The target is a CdiI immunity protein domain-containing protein from Actinomycetes.

Target sequence: MTAMDPLVPALAGLVVDAVWFFESCDDDEVDPDSAVKMMEGVGGELLRLPLDQRDRLLQVLTDLAEAEQDPGRREFLDSFPFAFGLVEEQED

Starting minibinder sequence: MLRKRREALKRLNAFLEEKGKMIFEIYKKANGSSEVYEELFEVAVRIYGRFEKFAEKLEKELANN

Co-folded model of the target and the binder:
Amino acid sequence: MTAMDPLVPALAGLVVDAVWFFESCDDDEVDPDSAVKMMEGVGGELLRLPLDQRDRLLQVLTDLAEAEQDPGRREFLDSFPFAFGLVEEQED
Amino acid sequence: MLRKRREALKRLNAFLEEKGKMIFEIYKKANGSSEVYEELFEVAVRIYGRFEKFAEKLEKELANN
């Protein structure tokens, strides 16, 4: 294990909490079109990760979802990899 | 309405401050050894920068209105 392992949880926390912030905002708090644009930007940046680092990120996200006690946030965490293209299970 | 948006901005800024400090501290603890780490760190910084830029945009919009 290298010192790089702590950064994967930090990235996961950054991305999850940032996207959750926008998911939790009302239209009065943040413009919906701006929120979607930001979340699409996050997805684009995550796709820059090499596959081995994306696999590490996926494991952390799975662990976070399993530990999450709030049903809404857990559902969000469960769907996050599919929503942001981190899972490559469906090939069209 | 403006009050709710200003409070949302405060939450966003607090989030950015926390995450920025966390990423910086982890980078420092890596002792500058960054070969495998550079791409992950770069992605984290780019995502952070997008949100920082958004917070700046939102703050300017609130100040102008």
């Amino acid at each position: 294990m290298t010192a790089m392992d702590p950064l994967v949880p930090a990235l996961a926390g950054l991305v999850v909490d940032a996207v959750w912030f926008f998911e939790s905002c009302d239209d009065d708090e943040v413009d919906p079109d701006s929120a979607v644009k930001m979340m699409e930007g996050v997805g684009g940046e995550l796709l820059r990760l090499p596959l081995d680092q994306r696999d590490r990120l996926l494991q952390v996200l799975t662990d976070l979802a399993e530990a999450e006690q709030d049903p809404g946030r857990r559902e969000f965490l469960d769907s996050f990899p599919f929503a942001f293209g981190l899972v490559e299970e469906q090939e069209d | 309405m403006l009050r709710k948006r200003r409070e949302a901005l405060k939450r966003l800024n607090a989030f950015l401050e926390e995450k920025g400090k966390m990423i910086f501290e982890i980078y420092k603890k890596a002792n500058g050894s960054s070969e495998v780490y550079e791409e992950l760190f770069e992605v984290a910084v780019r995502i952070y920068g997008r949100f920082e830029k958004f917070a700046e945009k939102l703050e300017k919009e609130l100040a102008n209105n």

All structures and effects on binding described here were computed, and none has been tested by experiment.

The first candidate carried Val43Ile in the binder's second helix, where valine lay against the target's Glu45, Leu46 and Leu49. The Val43Ile form was predicted to grip the target far more tightly. Isoleucine kept the same partners, while binder Ile26 and Tyr37 reached target Leu11 and binder Lys29 reached target Leu7, at the cost of contacts with target Val8 and Val42. The extra methyl group may have adjusted how the helices were seated. This candidate became the reference, the running best against which edits were judged.

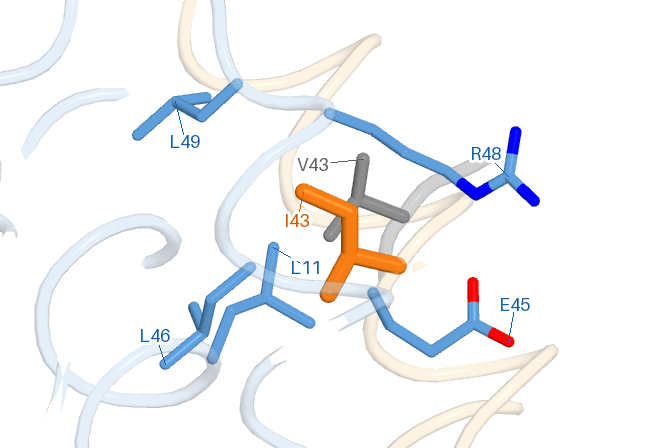
Val43Ile is shown near target Glu45, Leu46 and Leu49, with the old side chain in gray, the new one in orange and target residues in blue. These views use one predicted model apiece and draw its polar contacts as dashes; the text counts only contacts that most of the models share.

Arg11Lys changed a first-helix arginine that rested on target Phe21 and formed a salt bridge with target Glu29. What Arg11Lys produced in the model was essentially unaltered binding. Lysine preserved both interactions, suggesting that either long, positively charged side chain could serve here. The reference kept its arginine.

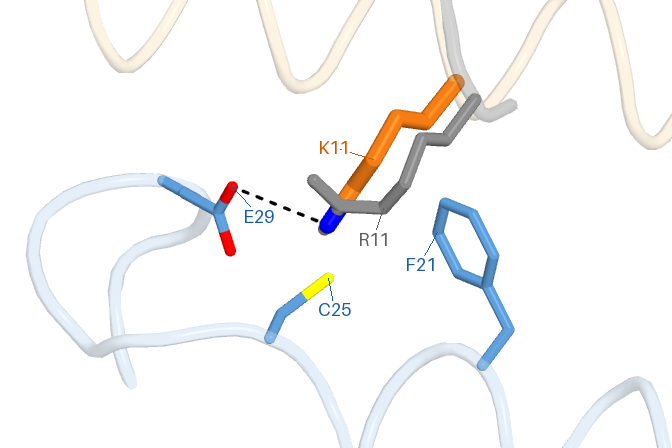
Arg11Lys is shown beside target Phe21, Cys25 and Glu29.

Leu12Ile + Leu40Asn + Arg46Tyr involved both helices, replacing residues that touched the target's Phe21, Leu11 and Glu45, respectively. Following these edits, the binder was expected to bind far more weakly. It could not be placed reliably on the target, so there were no new contacts to interpret. Putting polar asparagine against a leucine was one plausible cost, but the effects could not be separated, and none of the edits was kept.

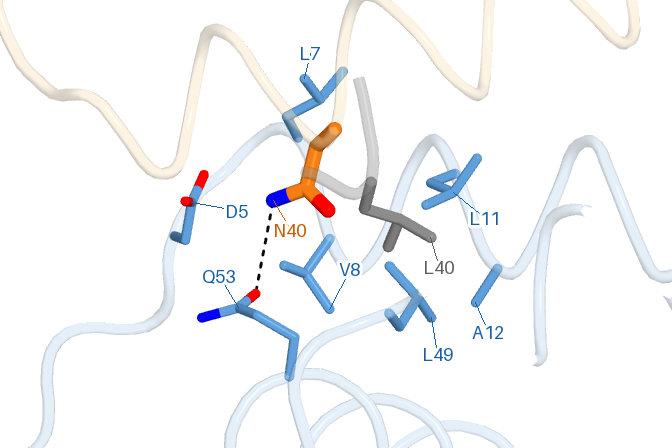
Leu40Asn is shown with target residues including Leu7, Val8, Leu11 and Gln53.

Ala44Leu enlarged a second-helix alanine that only grazed target Leu11 and Leu14. The Ala44Leu form was predicted to hold the target about as tightly as the reference. Leucine met target Leu11, Leu14 and Val15, and binder Tyr48 gained a hydrogen bond to the backbone of target Leu14, although binder Ile23 lost touch with that residue. There appeared to be room for more hydrophobic bulk, but no clear net benefit, and alanine stayed.

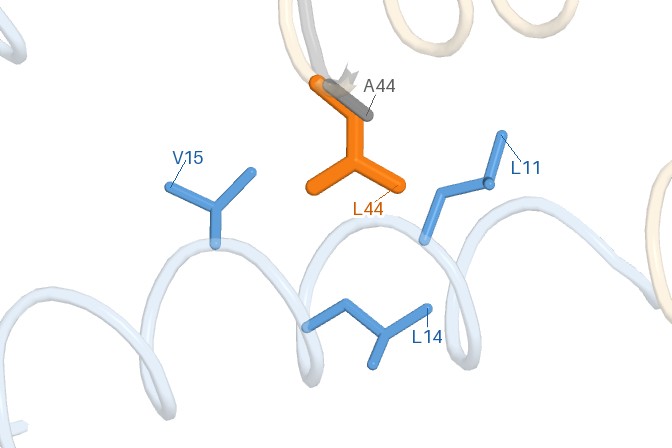
Ala44Leu is shown facing target Leu11, Leu14 and Val15.

Phe41Val removed a second-helix aromatic ring that leaned on target Leu11. What this edit produced was weaker predicted binding. Valine touched target Leu7 instead, and among other rearrangements binder Met22, Ile26 and Lys29 lost their respective contacts with target Leu14, Leu11 and Leu7. The large ring probably supported packing along this row of leucines in a way the smaller valine could not. Phenylalanine was retained.

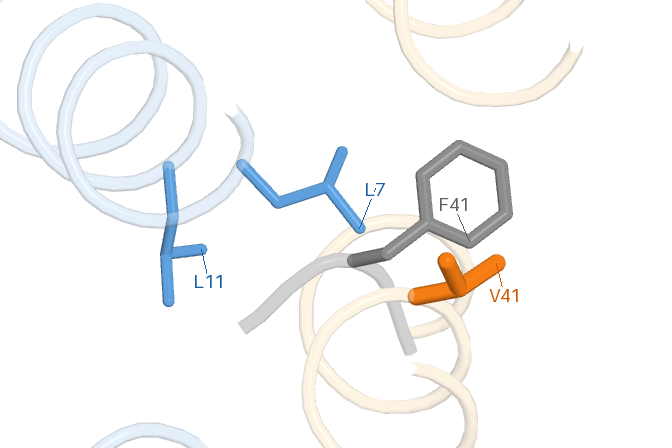
Phe41Val is shown next to target Leu7 and Leu11.

Leu12Arg placed a charge in the first helix, where leucine sat against target Phe21. Following Leu12Arg, the binder was predicted to bind far more weakly, and no dependable bound arrangement emerged. The likely difficulty was that arginine's charged end needs water or polar partners, whereas this position faced an aromatic, hydrophobic patch. The edit was discarded.

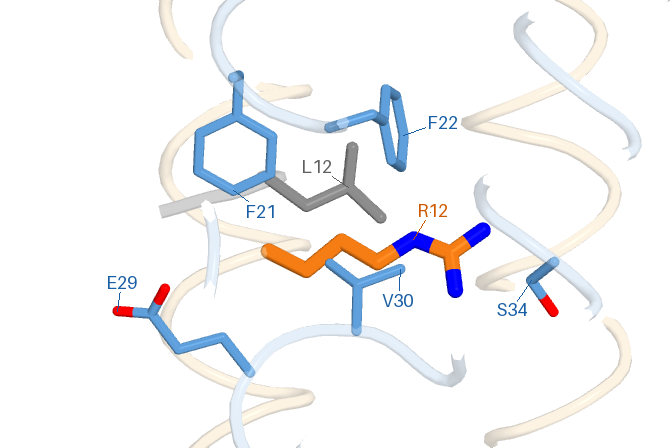
Leu12Arg is shown with target Phe21, Phe22, Glu29 and Val30.

Ala8Ile lay one helical turn earlier, at an alanine that touched target Glu29. In the model, the Ala8Ile form gripped the target less tightly. Isoleucine kept that contact and added one with target Phe21, so the contacts did not explain the decline. A branched side chain may have fitted awkwardly or favored the helix less than alanine, which remained in the reference.

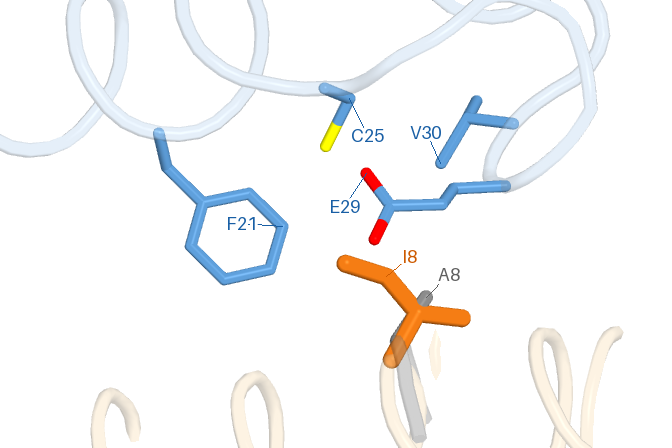
Ala8Ile is shown near target Phe21, Cys25, Glu29 and Val30.

Leu12Phe + Phe15Ile + Glu39Gln came next. Binder Leu12 had touched target Phe21, binder Phe15 had covered target Asp17 and Ala18, and binder Glu39, in the second helix, had met target Pro50 and Gln53. What the combination produced was little change in computed binding. The binder shifted, with its Phe12 spreading over target Ala18, Phe21 and Phe22, while its Ile15 kept only Asp17 and its Gln39 only Pro50. Gains at one position may have offset losses at the others. The reference was unchanged.

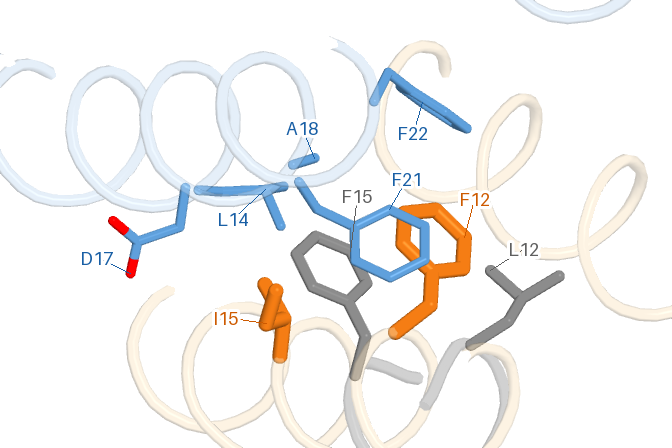
Leu12Phe + Phe15Ile is shown against target Asp17, Ala18, Phe21 and Phe22.

Arg46Asn shortened a second-helix arginine that lay along target Glu45, close to the like charge of target Arg48. Following Arg46Asn, the binder was expected to bind far more weakly. Asparagine still touched Glu45 and even formed a hydrogen bond to it, but binder Met22, Ile26 and Lys29 lost contacts with the target's leucine row. Arginine's reach and positive charge near the glutamate probably outweighed any repulsion from Arg48, and it was kept.

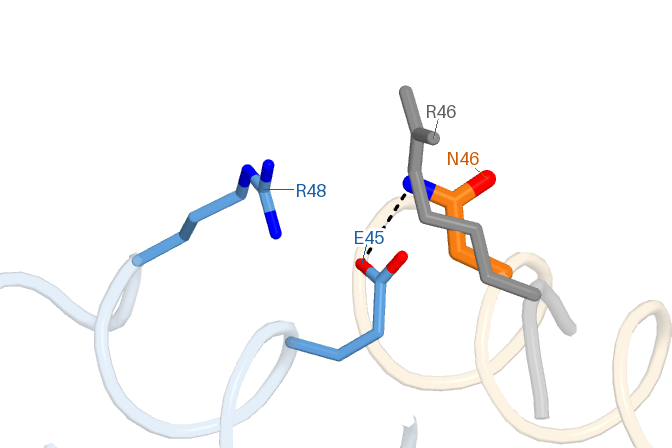
Arg46Asn is shown beside target Glu45 and Arg48.

Ser34Ile altered the loop between the binder's helices, where serine just brushed target Met4. The Ser34Ile form was predicted to hold the target less tightly. Isoleucine found no lasting partner, and although contacts appeared with target Asp5 and Leu49, binder Arg11, Lys29 and Val36 lost packing elsewhere. A small polar residue may have suited the turn better than a bulky hydrophobic one with nothing to rest on. Serine stayed.

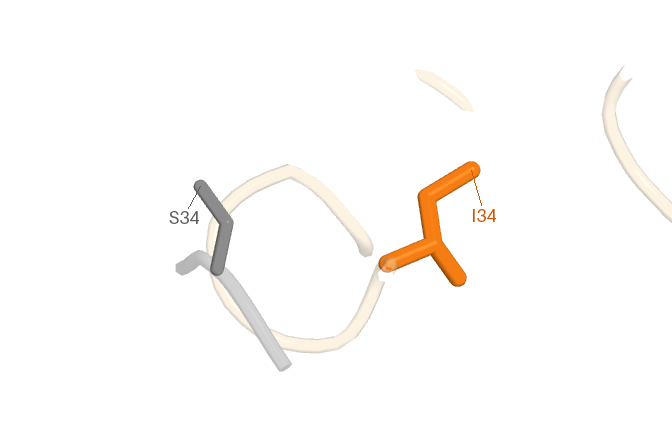
Ser34Ile is shown with the old binder laid onto the new pose and no target residue near enough to draw.

Lys29Gly + Asn31Glu + Tyr37Phe spanned the same loop and its flanking helices. The lysine had touched target Leu7, the asparagine had skimmed target Met4, and the tyrosine had met target Met4, Leu7 and Leu11. Following these edits, the modelled binder bound about as strongly as before. Its Gly29 scarcely reached Leu7 and its Glu31 had no stable partner, but its Phe37 held both leucines, and its Tyr48 gained contacts with target Leu14 and Ala18. Keeping an aromatic ring may have preserved the important packing. The edits were not carried forward.

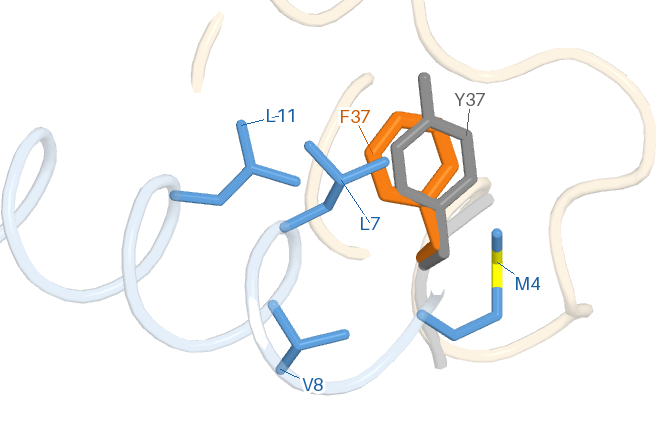
Tyr37Phe is shown with target Met4, Leu7, Val8 and Leu11.

Phe51Arg replaced a second-helix ring nestled among target Ala18, Phe21, Phe22 and Met38. What Phe51Arg produced was far weaker predicted binding, with no trustworthy placement on the target. All those neighbors were nonpolar, so arginine would probably have had to bury its charge without an acidic partner. The reference kept phenylalanine.

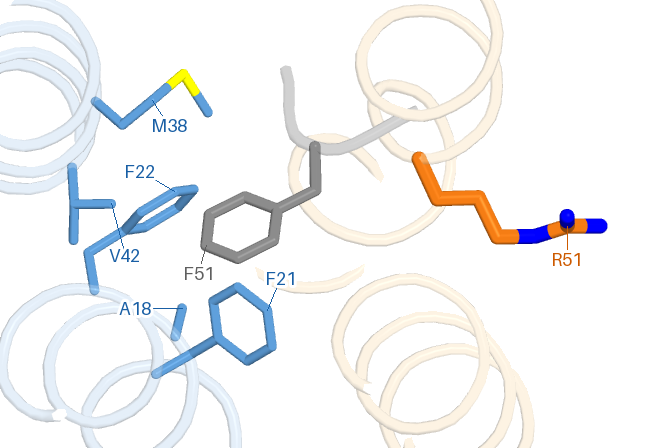
Phe51Arg is shown laid onto the earlier design's pose, among target Ala18, Phe21, Phe22, Met38 and Val42.

Glu35Asp shortened an acidic residue at the start of the second helix, near the similarly charged target Asp52. The Glu35Asp form was computed to grip the target about as tightly as the reference. Aspartate no longer sat close to Asp52 and only grazed target Gln53, suggesting that this peripheral position and its possible repulsion mattered little. The edit was not adopted.

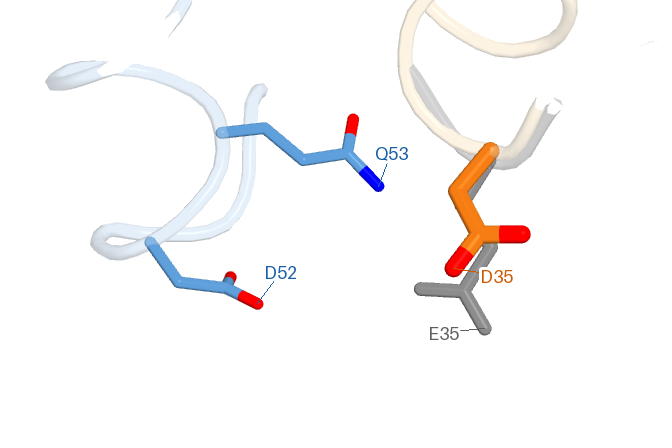
Glu35Asp is shown near target Asp52 and Gln53.

Arg46Gly removed the binder side chain that ran along target Glu45 near target Arg48. What this edit produced in the model was far weaker binding. Glycine hardly reached Glu45, and the first helix lost the same leucine contacts as with Arg46Asn. Glycine may also have loosened the helix, but the similar result with asparagine pointed to the loss of the long, positive side chain as a shared cause. Arginine again stayed.

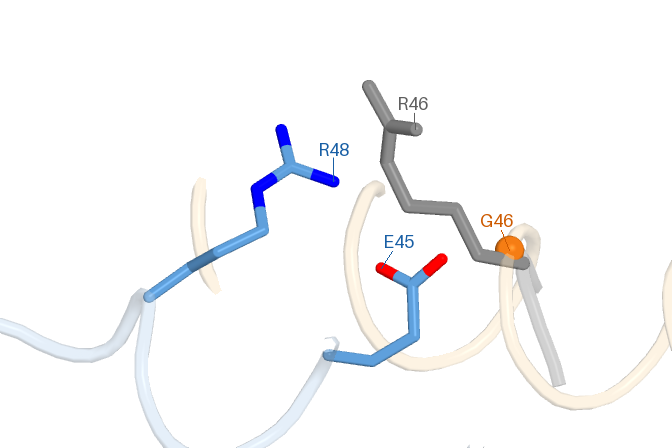
Arg46Gly is shown next to target Glu45 and Arg48.

Val36Phe enlarged a valine early in the second helix that touched target Gln53 and Arg56. Following Val36Phe, the binder was predicted to bind more strongly. The ring kept those partners and extended to target Val8 and Leu57, apparently filling a hydrophobic space between target helices that valine could not span. Binder Tyr37 also reached target Val8, and binder Tyr48 formed a hydrogen bond to the backbone of target Leu14. This candidate became the reference.

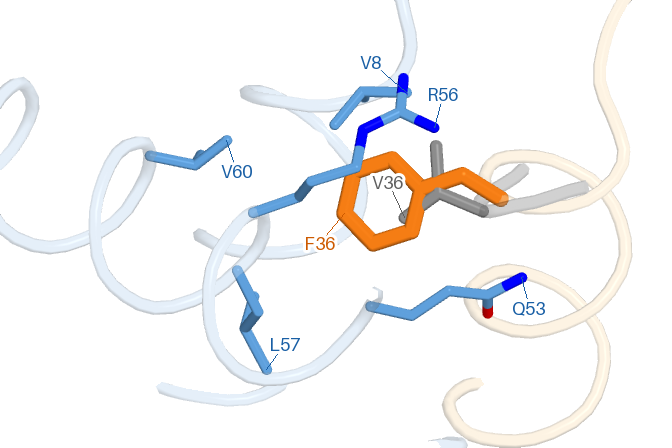
Val36Phe is shown among target Val8, Gln53, Arg56 and Leu57.

Ile43Val + Ala44Val + Phe51Met reworked the second helix, returning position 43 to its starting residue. The isoleucine had touched target Glu45, Leu46 and Leu49, the alanine had brushed target Leu11 and Val15, and the phenylalanine had met target Ala18, Phe22, Met38 and Val42. This form of the binder was predicted to grip the target more tightly, and it became the reference. Binder Val44 now pressed on target Leu11 and Leu14, and binder Arg50 reached target Met38, while binder Val43 and Met51 gave up target Leu46 and Val42, respectively. Redistributing hydrophobic bulk may have improved the overall fit, though no single edit could be credited. The earlier advantage of isoleucine may have depended on its neighbors, or been outweighed here.

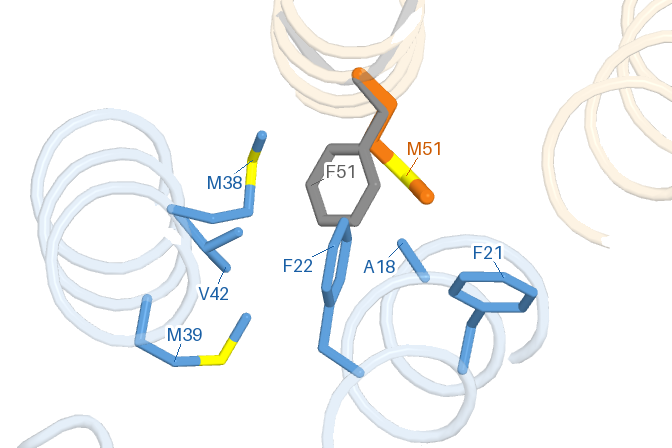
Phe51Met is shown among target Ala18, Phe22, Met38 and Val42.

Tyr37Phe, now on its own, removed the hydroxyl from a binder ring lying against target Leu7, Val8 and Leu11. What Tyr37Phe produced was practically unaltered predicted binding. Phenylalanine kept the same partners, which suggested that the ring did the work and the hydroxyl added little. Tyrosine was retained.

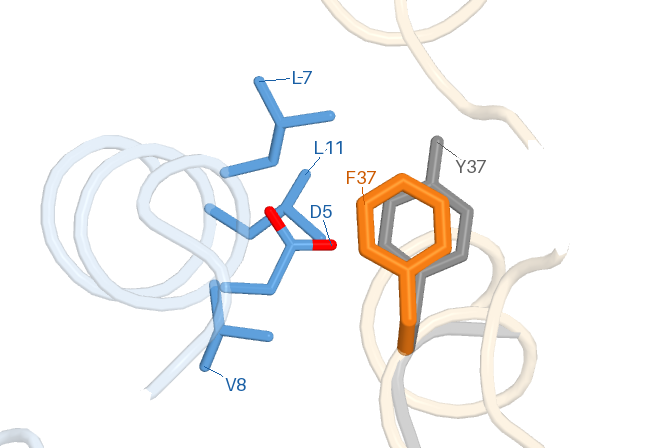
Tyr37Phe is shown beside target Asp5, Leu7, Val8 and Leu11.

The best design overall differed from the start by Val36Phe + Ala44Val + Phe51Met. Its interface was modelled with confidence, and its predicted binding was far better than that of the starting design.

Final sequence: MLRKRREALKRLNAFLEEKGKMIFEIYKKANGSSEFYEELFEVVVRIYGRMEKFAEKLEKELANN

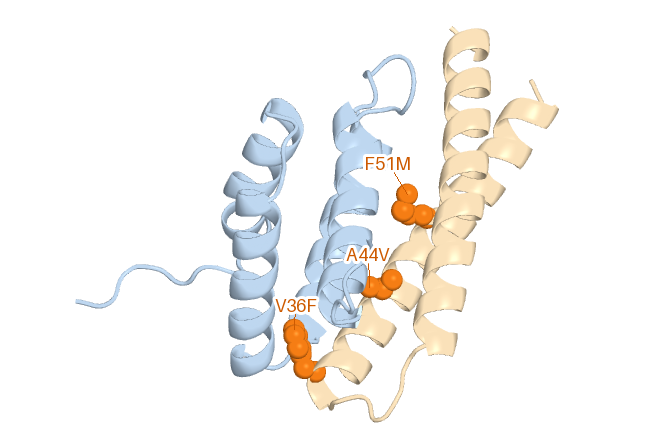
The whole final complex is shown with the target in pale blue, the binder in pale orange and the side chains that differ from the start as orange spheres.

Taken together, the predictions favored a binder with a continuous hydrophobic face and charged residues along its edge. Near the loop, that meant phenylalanine at binder position 36, reaching target Val8 and Leu57, either tyrosine or phenylalanine at 37, and phenylalanine at 41 against target Leu11, accompanied by binder Leu40. Binder positions 43, 44 and 51 suited nonpolar side chains chosen as a set, with valine, valine and methionine the best combination tried. Binder position 12 called for a hydrophobic residue against target Phe21. At the edge, the models favored arginine at binder position 46 beside target Glu45, and accepted arginine or lysine at 11 opposite target Glu29.

The predictions argued against arginine at the binder's hydrophobic positions 12 and 51, against shrinking its residues 41 or 46, and against isoleucine in place of its small Ala8 or Ser34. Added contacts alone did not ensure tighter predicted binding, which seemed to depend on how well the whole face fitted the target.